Scientist: The surface this binder covers, on an SCP2 domain-containing protein from Euteleostomi, is a largely hydrophobic patch of helices and strands with charged residues at its edges.

The target is MRRSAAGHRRSDSLGAGRDDAVRSQTGGLQSDLVFAEIGRRIRDAGQELVKKVNAVFGWEISRDGRTVREWTMDLKTGGGSLRSGASKADVIFTVSDEDFMEVVKGKLNPQKAFFSGKLKVRGNIMLSQKLEAVLKDYAKL

The starting binder, a two-helix miniprotein, is SNLEKKKQLLIVIGVMYLVILLVKLWRIEREEKKGGEEARKKAKKILKEFEKDYEEIKKEVEQQ

Co-folded model of the target and the binder:
Amino acid sequence: MRRSAAGHRRSDSLGAGRDDAVRSQTGGLQSDLVFAEIGRRIRDAGQELVKKVNAVFGWEISRDGRTVREWTMDLKTGGGSLRSGASKADVIFTVSDEDFMEVVKGKLNPQKAFFSGKLKVRGNIMLSQKLEAVLKDYAKL
Amino acid sequence: SNLEKKKQLLIVIGVMYLVILLVKLWRIEREEKKGGEEARKKAKKILKEFEKDYEEIKKEVEQQ
């Protein structure tokens, strides 16, 4: 049950196209800079990443309990890409902008974030086996 | 289930490791004006901690 009256400035609804999706007022999220860099690195090294990872990851970045960004990190098709918006994904992460940045900065342990409910994941859990190989390859760096 | 949660945690740790790895050069380049050696060492330390945690959880999953 959503609390749209408390968490939204918009109670009037004609239905299509006027919802918070139009309110890119949440632009300038700190995580936007991280996803931009992810996109750049995939462009530079995507073929190797696709070969090693072979999966698509979705991201729902929230603020004040609402998803305000959606990203698709495609490391399965072509040379890979990072795109704005939701698409079919093997696994989808849900996390606030603040918590995402805390994990990336190393200030929030991902295990703590997961068990406290700050970082959620759904989808194909068999991917855990694939990611082992990725970690081993990159640990040599 | 407990096993499902551990597998989910492996995915969380592994993907966040990948994210940090992908942005590593960006952070090092930004910190080079202030002594990027510290930023690079911090990033490597964070990645090593993720690897350690991942291996611990992986062993727990394999034993179930």
């Amino acid at each position: 049950m959503r609390r749209s009256a408390a968490g939204h400035r918009r109670s009037d609804s004609l239905g299509a196209g006027r919802d918070d999706a139009v309110r890119s007022q949440t632009g300038g999220l700190q995580s936007d800079l991280v996803f931009a860099e992810i996109g750049r690195r995939i462009r530079d090294a995507g073929q190797e990443l696709v070969k090693k990872v072979n999966a698509v990851f979705g991201w729902e970045i929230s603020r004040d309990g609402r998803t305000v960004r959606e990203w698709t990190m495609d490391l399965k098709t072509g040379g890979g890409s990072l795109r704005s918006g939701a698409s079919k994904a093997d696994v989808i992460f849900t996390v606030s902008d603040e918590d995402f940045m805390e994990v990336v900065k190393g200030k929030l342990n991902p295990q703590k974030a997961f068990f406290s409910g700050k970082l959620k994941v759904r989808g194909n859990i068999m991917l855990s086996q694939k990611l082992e190989a990725v970690l081993k390859d990159y640990a040599k760096l | 289930s407990n096993l499902e949660k551990k597998k989910q945690l492996l995915i969380v740790i592994g993907v966040m490791y990948l994210v940090i790895l992908l942005v590593k050069l960006w952070r090092i380049e930004r910190e080079e004006k202030k002594g990027g050696e510290e930023a690079r060492k911090k990033a490597k330390k964070i990645l090593k901690e993720f690897e350690k945690d991942y291996e611990e959880i992986k062993k727990e999953v394999e034993q179930q």

How do we judge a substitution?

Colleague: Every structure here is computed, as is every gain, loss or tie in binding; nothing is measured. Each trial is compared with the baseline, the best design so far.

Scientist: True or false: L9F with Y54E strengthens binding.

Colleague: False; predicted binding is essentially unchanged, so the baseline stays. Binder Phe9 meets target Gln111, Phe114 and Phe115, as leucine does. Binder Glu54 trades tyrosine's contacts with target Glu132 and Leu135 for Ala139.

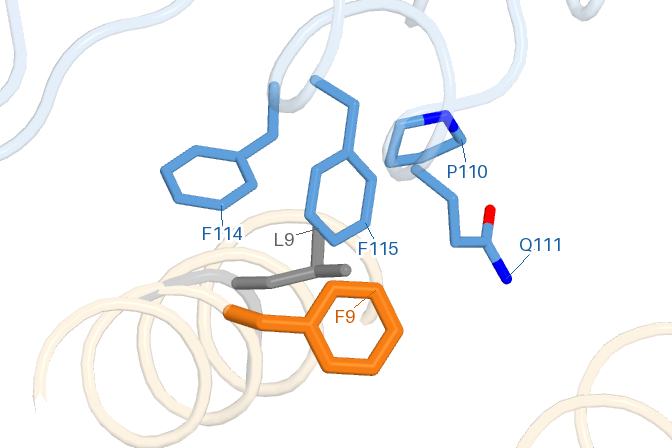
L9F beside target Gln111, Phe114 and Phe115, with the old side chain gray, the new one orange and target residues blue. These views use one predicted model apiece and draw its polar contacts as dashes; some don't hold up in repeat predictions, and the text doesn't count them.

Scientist: Would the G14L and F50W variant be a stronger or weaker candidate?

Colleague: Stronger, by prediction, and it becomes the baseline. Binder Gly14 only grazes target Leu135, whereas leucine reaches Ser128, Leu131, Glu132 and Leu135. Binder Trp50 keeps target Pro110 and adds Val103. Both plausibly bury more hydrophobic surface, though neither is tested alone.

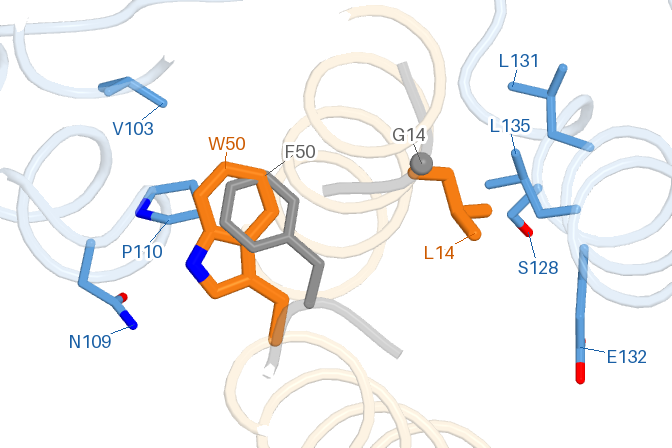
G14L and F50W with target Val103, Pro110, Leu131 and Leu135.

Scientist: Your verdict on I11V with K58N: help, hindrance or neither?

Colleague: A predicted hindrance. Binder Val11 exchanges target Leu127 for Val91, while Asn58 forfeits lysine's salt bridge to target Glu132. The missing charge pair may be the cost.

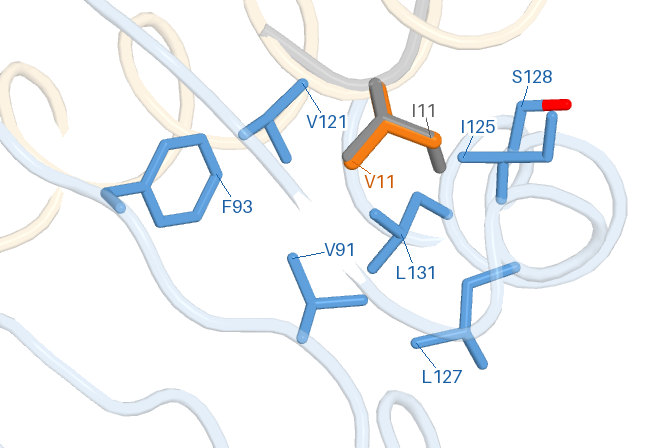
I11V among target Val91, Ile125, Leu127 and Ser128.

Scientist: True or false: L9W with L22Y improves binding.

Colleague: False; modelled binding is far weaker. The binder's leucines lie against target Gln111, Phe114 and Phe115 at position 9, and Ile38 and Arg41 at 22. The larger rings might crowd those sites, but the variant cannot be placed reliably enough to tell.

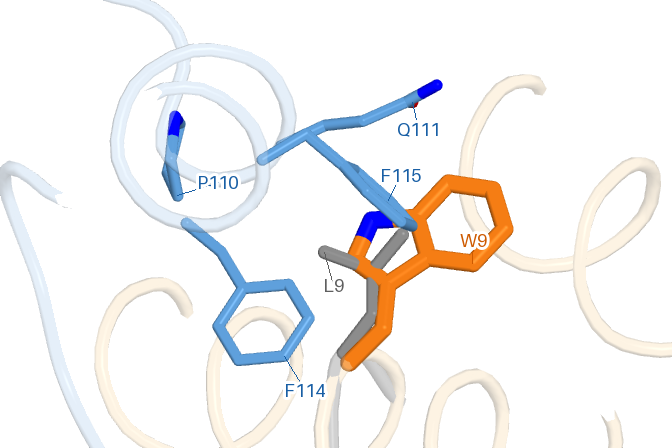
L9W near target Gln111, Phe114 and Phe115.

Scientist: Is the I11A and E55V variant stronger or weaker?

Colleague: Stronger, the prediction suggests, so both carry forward. The binder shifts, with Ala11 touching target Phe93 instead of Ile125, Leu127 and Ser128. Binder Val55 meets target Leu141 and removes a negative charge near Glu132. Less repulsion or better seating could explain it.

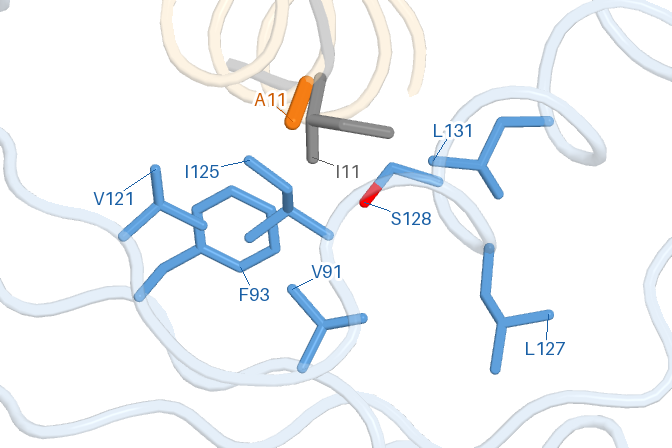
I11A with target Phe93, Ile125, Leu127 and Ser128.

Scientist: Do Q8I and E60K help, hinder or neither?

Colleague: They hinder predicted binding severely. Binder Gln8 rests on target Phe114, Val121 and Ile125, while Glu60 just brushes Gln111. The variant has no dependable placement, so its contacts offer no explanation.

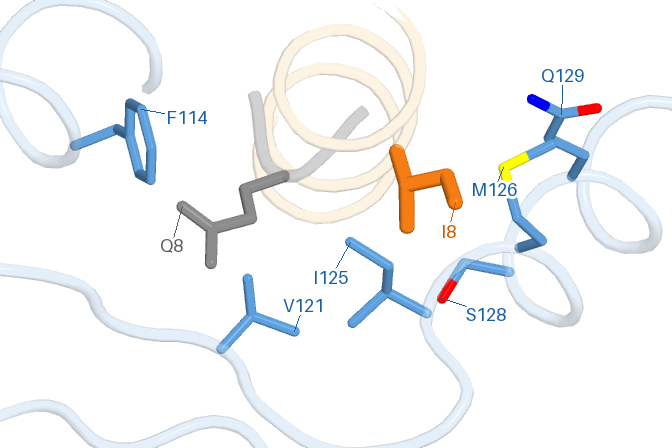
Q8I, laid onto the earlier design's pose, near target Phe114, Val121 and Ile125.

Scientist: True or false: K7I with L18W tightens binding.

Colleague: False; it is expected to weaken. Binder Ile7 retains lysine's partners, target Ile125 and Met126. Binder Trp18 leaves target Leu135 for Leu49, Met73, Leu131 and Val134, while contacts with Gln129, Pro110 and Tyr138 disappear elsewhere. The bulky ring may gain its pocket by unsettling other packing.

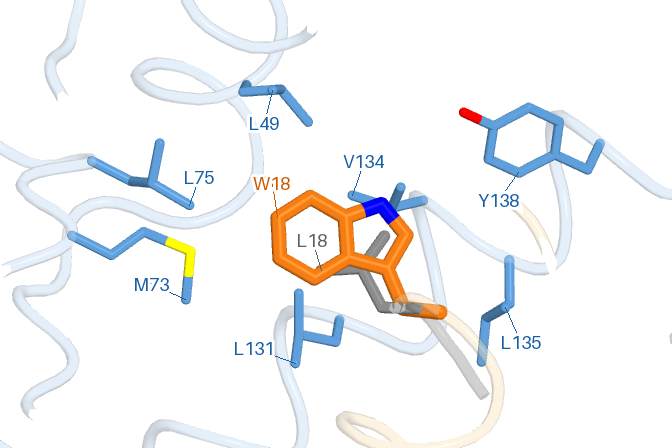
L18W among target Leu49, Met73, Leu131 and Val134.

Scientist: Would M16Q with I57L make a stronger or weaker candidate?

Colleague: Weaker, as modelled. Binder Met16 nestles among target Trp59, Phe100, Val103, Pro110 and Leu119; glutamine keeps only the last two. A polar amide probably suits this oily pocket poorly. Binder Leu57 adds target Pro110 to its Gln111 contact.

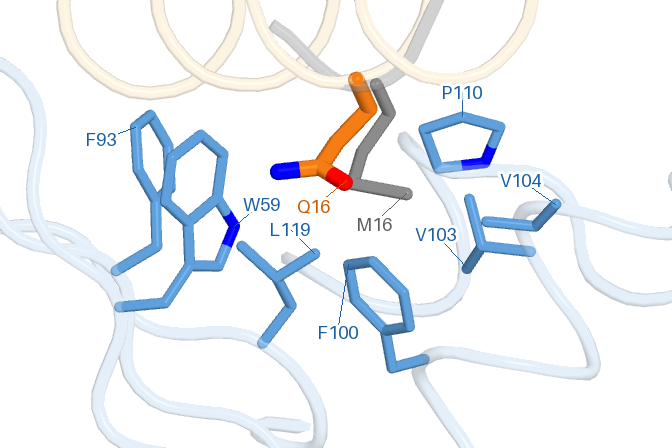
M16Q with target Trp59, Phe100, Val103, Pro110 and Leu119.

Scientist: What is your verdict on L21M with K58H?

Colleague: A large predicted hindrance. Binder Met21 keeps target Tyr138 and adds Leu135, but His58 loses the Glu132 salt bridge. As with asparagine, the lost positive charge is a suspect, though a second substitution clouds both cases.

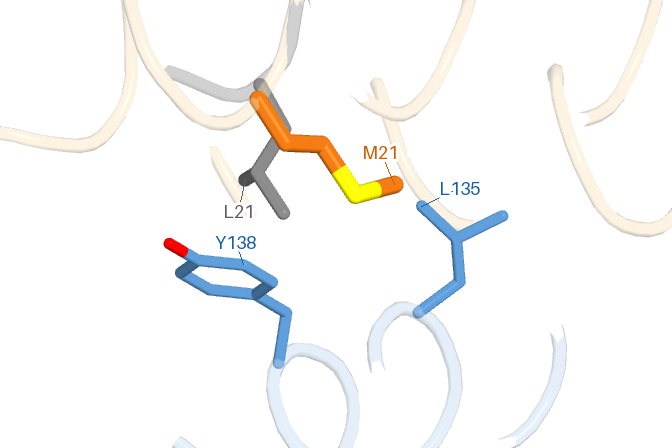
L21M beside target Leu135 and Tyr138.

Scientist: True or false: K7E with V15I strengthens binding.

Colleague: False; computed binding falls sharply. Binder Glu7 keeps target Met126 but loses Ile125. Binder Ile15 adds target Phe57 to valine's Trp59, Phe93 and Leu131. Since binder Ile13 also leaves target Pro110 and Gln111, the helix may sit less well.

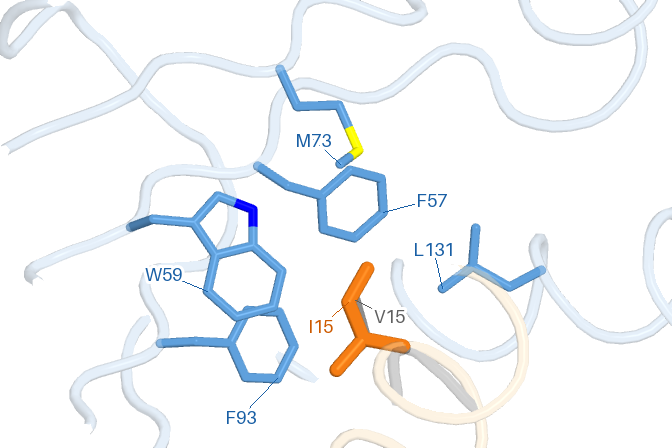
V15I among target Phe57, Trp59, Phe93 and Leu131.

Scientist: Would W26E be stronger or weaker?

Colleague: Stronger in the prediction, making it the baseline. Binder Trp26 touches and hydrogen-bonds to target Glu37; glutamate instead forms a salt bridge with Arg41. This substitution comes alone, so it earns the credit, probably by complementing that charged edge.

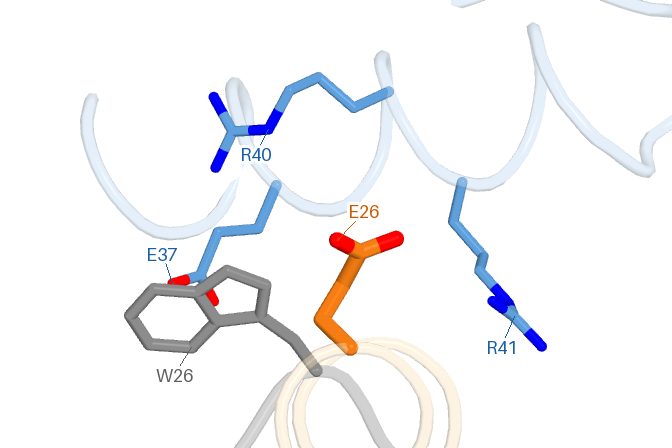
W26E near target Glu37, Arg40 and Arg41.

Scientist: I13N with E49S: help, hindrance or neither?

Colleague: A major hindrance to expected binding. Binder Ile13 sits against target Pro110 and Gln111, whereas asparagine finds no lasting partner. Binder position 49 makes no stable contact either way, so lost nonpolar packing at 13 is the likelier cause.

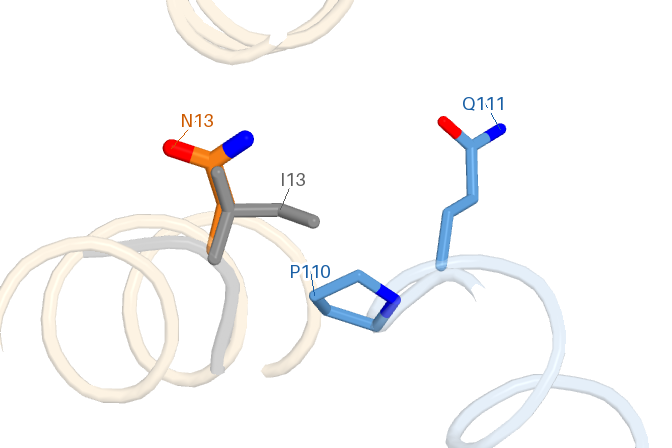
I13N beside target Pro110 and Gln111.

Scientist: True or false: L25E improves binding.

Colleague: False; predicted binding is about the same, and leucine stays. Binder Glu25 keeps target Arg41 but loses Tyr138, and forms no salt bridge. Being near an arginine apparently isn't enough.

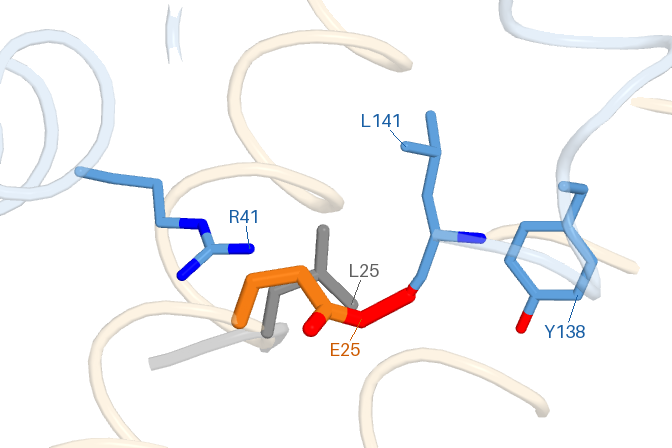
L25E with target Arg41, Tyr138 and Leu141.

Scientist: Is E38K a stronger or weaker candidate?

Colleague: Much weaker, as computed. Neither side chain at this position in the binder's second helix holds a target contact. Elsewhere, binder Ile13 loses target Pro110 and Gln111, but the contacts don't reveal why reversing this charge matters.

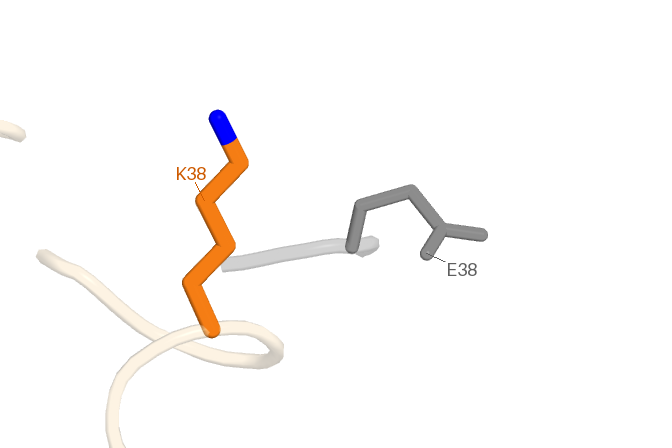
E38K, with the old binder laid onto the new pose and no target residue close enough to draw.

Scientist: And your verdict on Q8L with V55I?

Colleague: A substantial predicted hindrance. Binder Leu8 keeps glutamine's partners, target Phe114, Val121 and Ile125, while Ile55 loses valine's faint touch on Ala139 and Leu141. That hardly explains the drop. Both hydrophobic replacements of Gln8 fare badly, hinting that its polar tip matters, though neither comes alone.

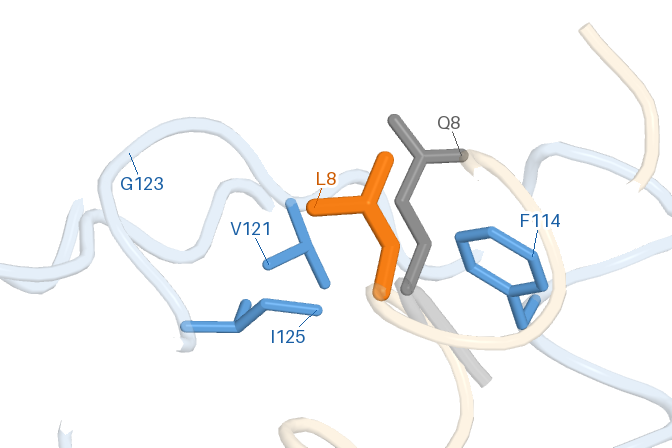
Q8L near target Phe114, Val121 and Ile125.

Scientist: True or false: I13F with K24Y strengthens binding.

Colleague: True, modelled binding improves, and both are kept. Binder Phe13 covers target Pro110 and Gln111, as isoleucine does. Binder Tyr24 hydrogen-bonds to the backbone of target Val104, where lysine has no regular partner. Either the broader ring at 13 or the new bond could contribute.

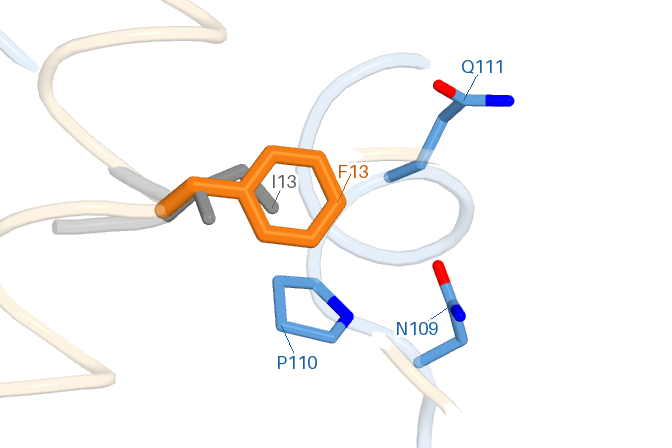
I13F beside target Asn109, Pro110 and Gln111.

Scientist: Which design is best overall?

Colleague: That one, carrying I11A, I13F, G14L, K24Y, W26E, F50W and E55V. It is predicted to bind far better than the start, with a confidently modelled interface.

Its sequence is SNLEKKKQLLAVFLVMYLVILLVYLERIEREEKKGGEEARKKAKKILKEWEKDYVEIKKEVEQQ

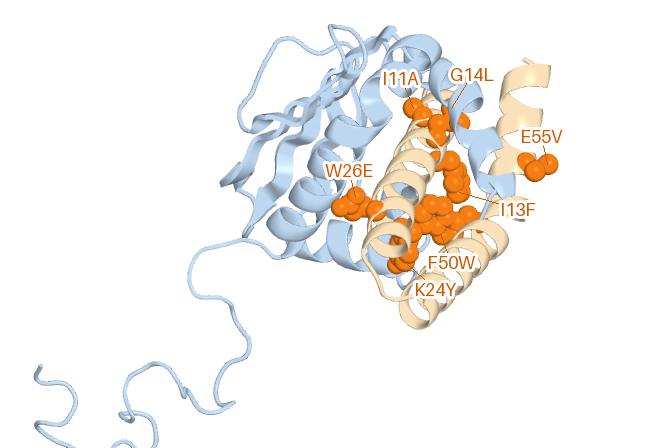
The final complex, with the target pale blue, the binder pale orange and side chains that differ from the start as orange spheres.

Scientist: So what does this target want from a binder?

Colleague: The predictions favor a first helix with a hydrophobic face: Val12, Val15, Met16 and Val19 over target Trp59, Phe93, Phe100 and Leu119, and Leu14 against Leu131. They favor leucine or phenylalanine at binder position 9, a large nonpolar side chain at 13, and Trp50 from the second helix over target Val103 and Pro110. Small Ala11 works alongside Val55.

At the edges, they favor binder Gln8, Tyr24 reaching the target backbone, Glu26 near target Arg40 and Arg41, and Lys58 paired with target Glu132.

They disfavor variants with polar residues at binder positions 13 or 16, tryptophan at 9 or 18, hydrophobic replacements at 8, no positive charge at 58, or lysine at 38. Most of those lessons come from paired substitutions and remain inferences; only the predicted gain from W26E and loss from E38K are isolated.